Side-chain swaps in a minibinder against a DUF3284 protein

The surface covered by this binder combined a helical stretch, bearing hydrophobic side chains and several lysines, with a neighbouring strand near the target's N-terminus. The target was the DUF3284 domain-containing protein of Ligilactobacillus salivarius, and the binder was a 68-residue minibinder that met it with two helices. All structures and effects on binding were computed, and none was measured.

Target sequence: MKAVTTLHVSAKYLFERIADKTLYDIFQTTGQELSLNELQGYSYLTKIDMYNEAQITITSVLPYSKFQYITDTADSHVTETYKFKSLAQDKVEVTFEQIEVTSNFLKAVANKITNISLGWLKKHNFKKVLKHLETGY

Starting binder sequence: SYLATLKIIRKILRGQIAGLKKLIKAAKNAEPESEEDNRDYIESLKFDLELAQEALAAVEAAIAKAEQ

Each variant was built on the best design so far, called the baseline, and compared with it. All swaps were in the binder.

1. The first variant had threonine in place of Ala55, a helix 2 residue that only grazed the target's Lys112. Binding was expected to be stronger than the starting design's, and this became the baseline. Thr55 rested against target Val109, so its larger, branched side chain probably reached surface that alanine had left uncovered.

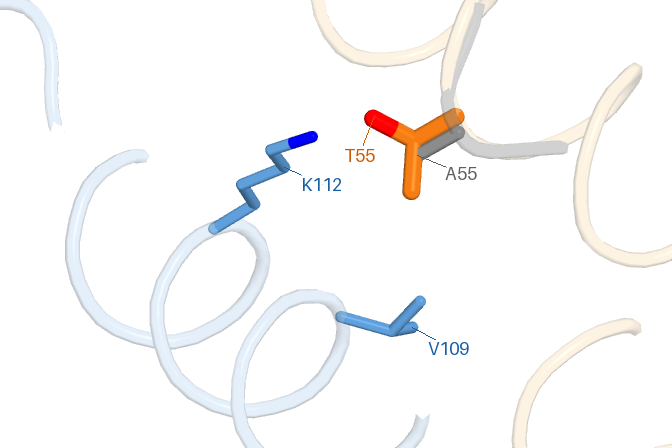
Threonine (orange) in place of Ala55 (gray), with the target's Val109 and Lys112 in blue. The close-ups each come from a single predicted structure, whose polar contacts are dashed; only those that persist from model to model count as bonds in the text.

2. Lysine went in place of Leu51, which lay on helix 2 against the target's Lys112 and Ile116. With this swap, binding was predicted to be far poorer, and leucine stayed. No reliable bound arrangement emerged, but a positive charge beside Lys112 would plausibly be repelled.

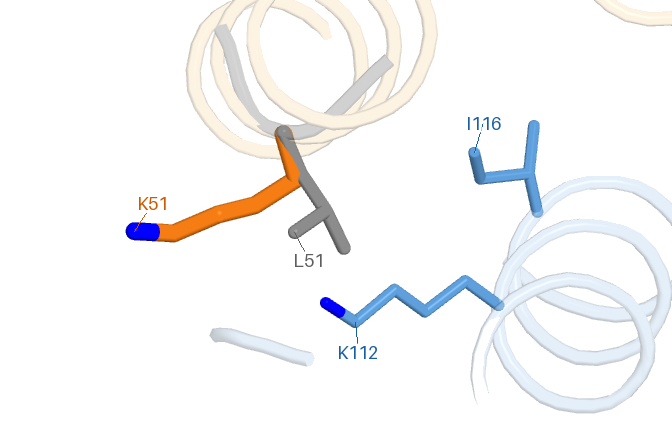
Lysine in place of Leu51, shown with target Lys112 and Ile116.

3. Next came isoleucine in place of Asp48, the helix 2 residue that formed a salt bridge with target Lys123. The binder showed a large loss in predicted affinity, and the swap was dropped. Its position on the target was uncertain. Isoleucine cannot pair with a lysine's charge, so the loss may reflect the removal of an electrostatic anchor.

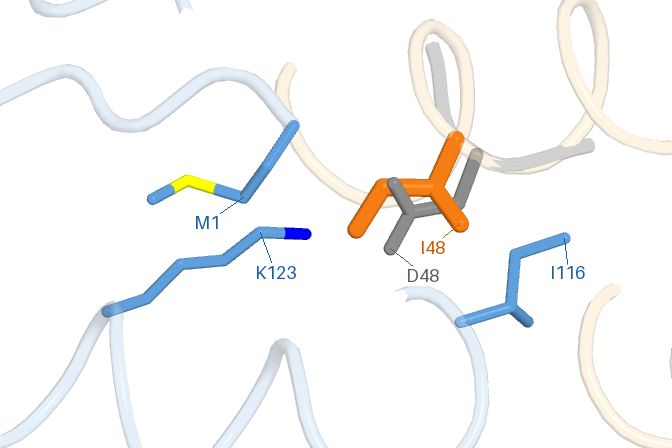
Isoleucine in place of Asp48, overlaid on the earlier design's pose, with target Met1, Ile116 and Lys123.

4. This variant combined phenylalanine in place of Ile9, which touched target Val109 from helix 1, with glutamate in place of Leu51, the neighbour of target Lys112 and Ile116. The modelled complex held together far more tightly than the baseline, and both swaps were carried forward. Phe9 spread across the target's Leu106, Val109, Ala110 and Ile113, whereas Glu51 only brushed Lys112 and Ile116. Elsewhere, binder Glu36 gained packing and a hydrogen bond with target His8, binder Asp37 paired with target Lys131, and binder Phe47 left target Met1. The ring probably covered the hydrophobic patch better, and an acid may have suited the nearby lysine, but neither swap was tested alone.

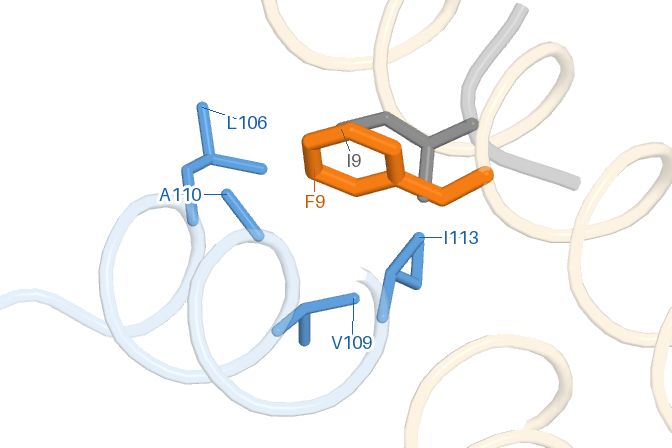
Phenylalanine in place of Ile9, with target Leu106, Val109, Ala110 and Ile113.

5. Leucine was put in place of Asp40 on helix 2. The aspartate had lain against Val4 and Thr5 of the target's strand and hydrogen-bonded to the backbone and side chain of Thr6, close to the like charge of target Glu93. Expected binding was far weaker than the baseline's, so Asp40 remained. Leucine kept the packing without the hydrogen bonds, while binder Glu36 lost target His8 and binder Asp37 lost a salt bridge to target Lys127. These polar contacts apparently mattered more than any relief from repulsion.

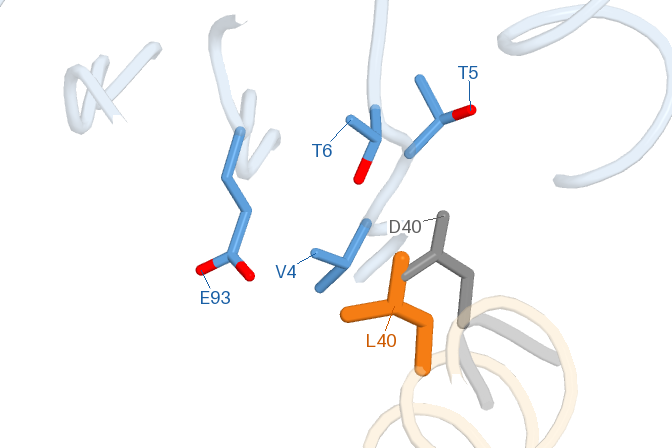
Leucine in place of Asp40, with target Val4, Thr5, Thr6 and Glu93.

6. Glutamate in place of Asp40 kept the charge but lengthened the side chain that bonded to target Thr6. Binding was predicted to be poorer, and the baseline stood. Glu40 touched target Thr5 and reached Lys127 for a salt bridge, and binder Phe47 regained target Met1. However, the hydrogen bonds to Thr6 were gone, and binder Glu36 came away from target Thr6 and His8. Together with the leucine result, this suggested that the strand called for aspartate's particular reach and hydrogen bonding.

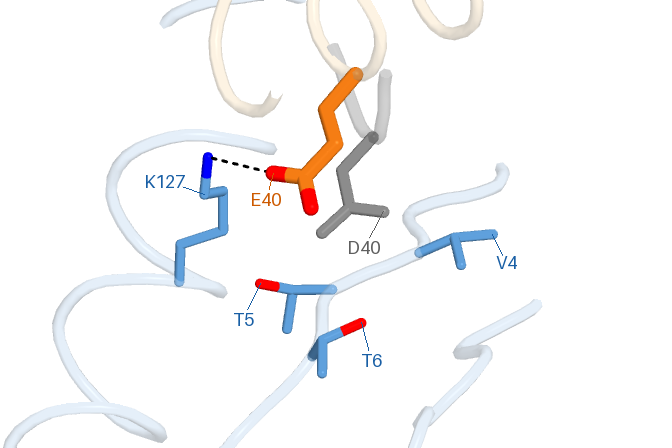
Glutamate in place of Asp40, with target Val4, Thr5, Thr6 and Lys127.

7. Asparagine went in place of Ser44, a helix 2 residue that hydrogen-bonded to the backbone of target Val4 and, through its own backbone, to target Lys123. The binder showed a large gain in computed affinity and became the baseline. Asn44 kept those bonds and nestled against the target's Ala3 and Lys123. Binder Phe47 also reached Ala3, though binder Asp40 lost touch with Val4. The amide seemed to fill more space than serine while still satisfying the strand's backbone.

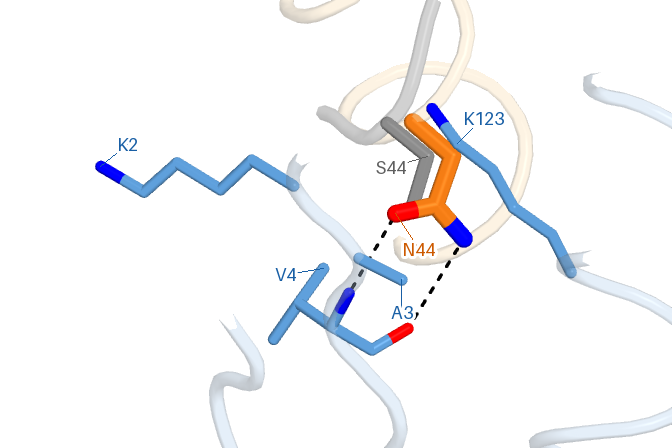
Asparagine in place of Ser44, with target Lys2, Ala3, Val4 and Lys123.

8. Aspartate in place of Asn44 put an acid of nearly the same shape at the position touching target Ala3, Val4 and Lys123. The modelled complex was less tightly bound, and asparagine was retained. Asp44 preserved the contacts and added a salt bridge to target Lys127, and binder Asp40 regained Val4, but binder Asp37 lost its own bridge to Lys127. The new acid may simply have competed for that lysine on an already acidic binder face.

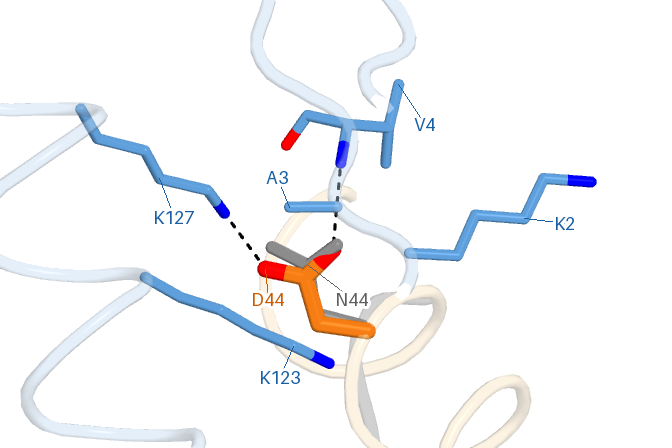
Aspartate in place of Asn44, with target Lys2, Ala3, Val4, Lys123 and Lys127.

9. On helix 1, isoleucine went in place of Leu6, which leaned on the target's Phe105 and Leu106. Binding was expected to be on par with the baseline's, and leucine stayed. Ile6 touched the same residues, suggesting that the position of the branch mattered little here.

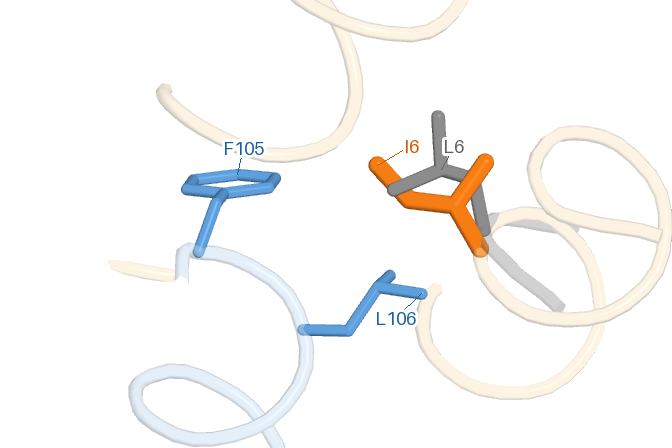
Isoleucine in place of Leu6, with target Phe105 and Leu106.

10. Valine in place of Leu13 shortened a helix 1 side chain that met target Ile113. Predicted binding was comparable, leaving the baseline unchanged. Val13 still reached Ile113, which was apparently enough, even though binder Thr55 slipped off target Val109.

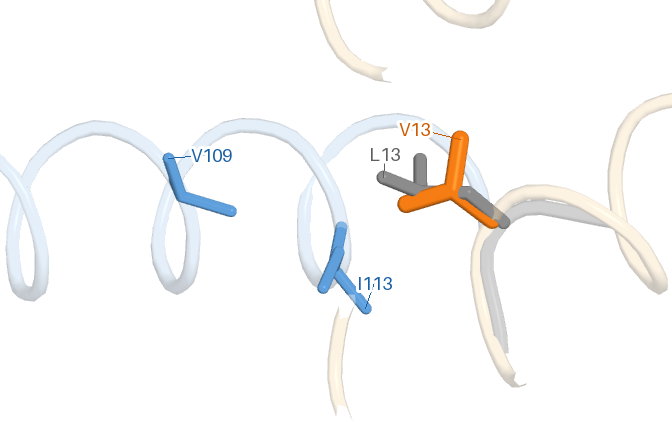
Valine in place of Leu13, with target Val109 and Ile113.

11. Isoleucine in place of Leu6, beside target Phe105 and Leu106, was combined with lysine in place of Glu51, which in this baseline formed a salt bridge with target Lys112. The binder suffered a large loss in predicted affinity, and neither swap was kept. It could not be placed on the target with any certainty. Since Ile6 alone had been neutral and Lys51 had fared badly before, the likely cause was the lysine, turning an attraction into a repulsion.

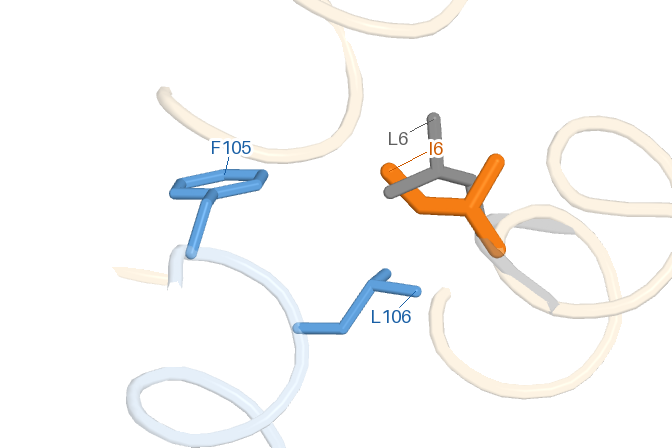
Isoleucine in place of Leu6, overlaid on the earlier design's pose, with target Phe105 and Leu106.

12. This variant had tryptophan in place of Gln16 and aspartate in place of Phe47. From helix 1, Gln16 had touched target Ile113 and Ile116 and hydrogen-bonded to Ser117 and the Ile113 backbone. From helix 2, Phe47 had covered target Lys2, Ala3 and Val4. The computed complex was far less tightly bound, and both swaps were discarded. Trp16 lay against Ile116 and Ser117 without hydrogen bonds, and Asp47 touched only Lys2, although binder Arg39 gained a hydrogen bond to target Thr6. The lost bonds, the lost aromatic cover or both could have been responsible.

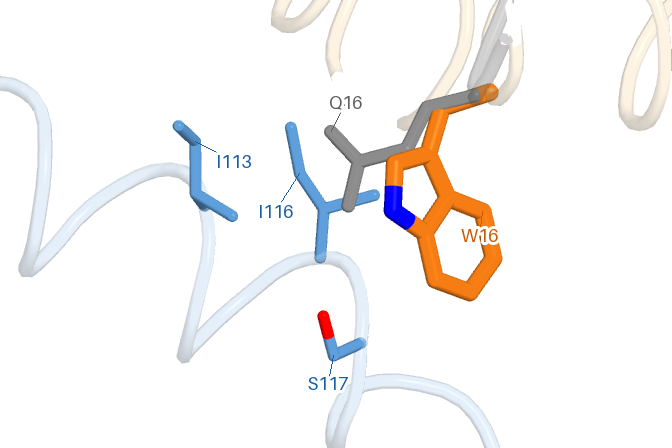
Tryptophan in place of Gln16, with target Ile113, Ile116 and Ser117.

13. Aspartate went in place of Thr55, which now sat against the target's Val109 and Lys112. Binding was expected to be weaker than the baseline's, so threonine remained. Asp55 gave up Val109 and formed a salt bridge with Lys112, while binder Glu51 lost its bridge to that lysine. The variant seemed to have sacrificed hydrophobic contact merely to exchange one ion pair for another.

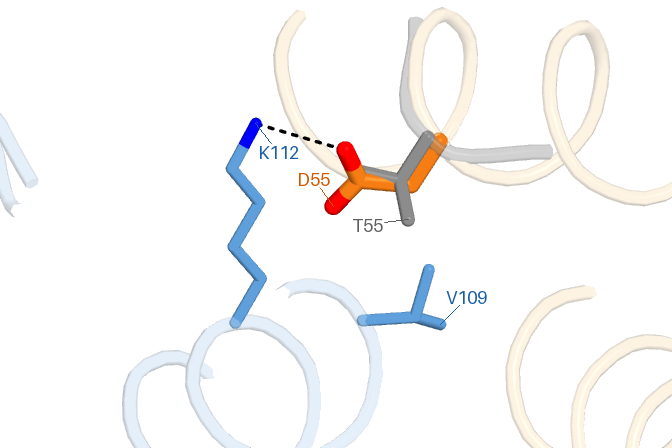
Aspartate in place of Thr55, with target Val109 and Lys112.

14. Tryptophan in place of Asp37 came with isoleucine in place of Asn44, both on helix 2. Asp37 had paired with target Lys127 and Lys131, while Asn44 had touched target Ala3 and Lys123 and bonded to the Val4 backbone. Binding was predicted to be far poorer, and the baseline was kept. Trp37 lay against Lys123 and Lys127, its backbone bonding to Lys123, but the salt bridges were gone. Ile44 retained the packing without the hydrogen bonds. Binder Glu36 also lost target His8 and Lys91, while binder Asp40 and Tyr41 picked up target Val4 and Trp120, respectively. Added packing probably could not replace the polar network, though the cost could not be assigned to either swap.

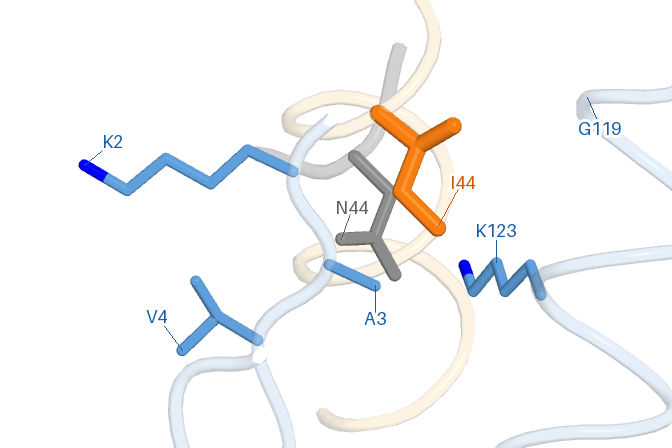
Isoleucine in place of Asn44, with target Lys2, Ala3, Val4, Gly119 and Lys123.

15. Leucine was put in place of Ile12, a helix 1 contact of target Ile113. The binder's computed affinity roughly matched the baseline's, and isoleucine stayed. Leu12 made the same contact, so either isomer appeared to serve.

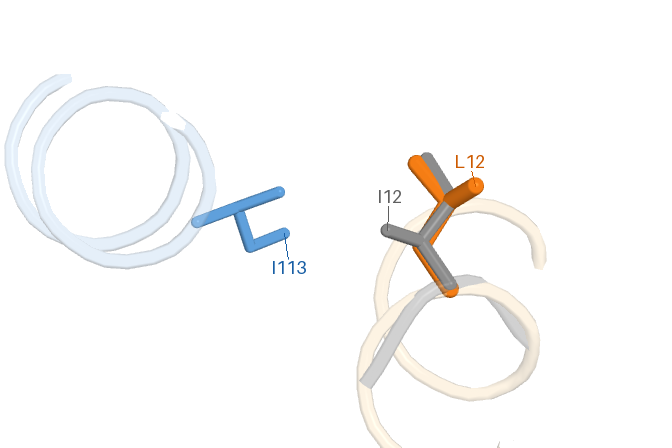
Leucine in place of Ile12, with target Ile113.

16. Valine in place of Ala62 enlarged a helix 2 residue that rested on target Phe105. The modelled complex was about as tightly bound as the baseline, and the swap was not adopted. Val62 still met Phe105, and binder Val59 now touched it too. The contacts did not explain why this brought no benefit.

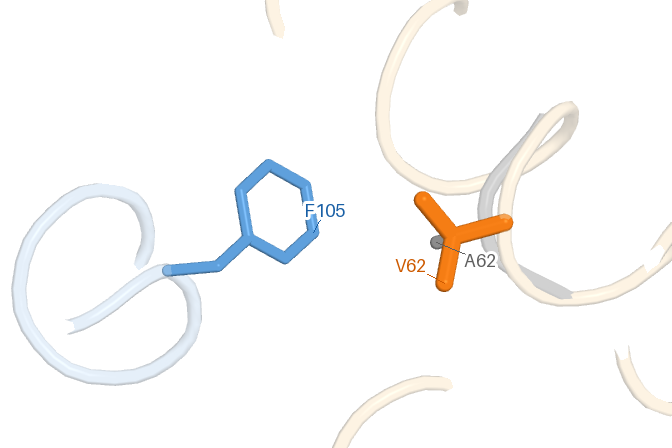
Valine in place of Ala62, with target Phe105.

The best design overall was variant 7, which carried Phe9, Asn44, Glu51 and Thr55 and was predicted to bind far better than the starting design.

Final binder sequence: SYLATLKIFRKILRGQIAGLKKLIKAAKNAEPESEEDNRDYIENLKFDLEEAQETLAAVEAAIAKAEQ

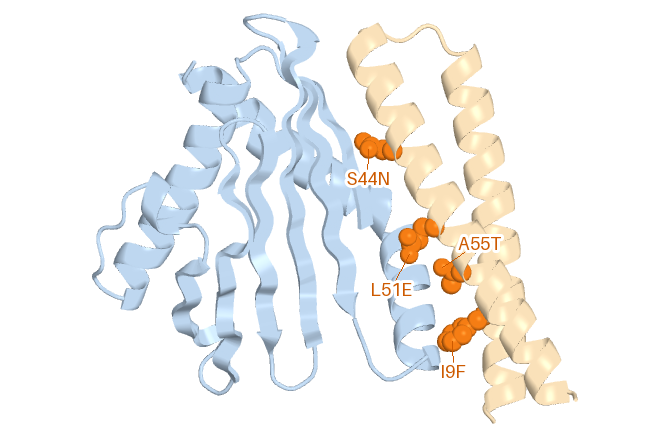
The whole final complex, with the target in pale blue, the binder in pale orange and the side chains that differ from the start as orange spheres.

Against the target's hydrophobic patch from Phe105 to Ile116, the predictions favored broad nonpolar cover. That meant threonine at binder position 55 and phenylalanine at 9, the latter tested only alongside Glu51. Binder positions 6, 12, 13 and 62 accepted modest aliphatic changes. Hydrogen-bonding Gln16 and aromatic Phe47 looked worth keeping, although they were only changed together.

Along the target's strand, the predictions favored short hydrogen-bonding side chains, with aspartate at binder position 40 and asparagine at 44. Opposite its lysines, they favored acids at binder positions 48, 51 and probably 37. They argued against lysine at 51, hydrophobic replacements for the polar anchors, a longer acid at 40, and extra acids that compete for a target lysine that already has a partner.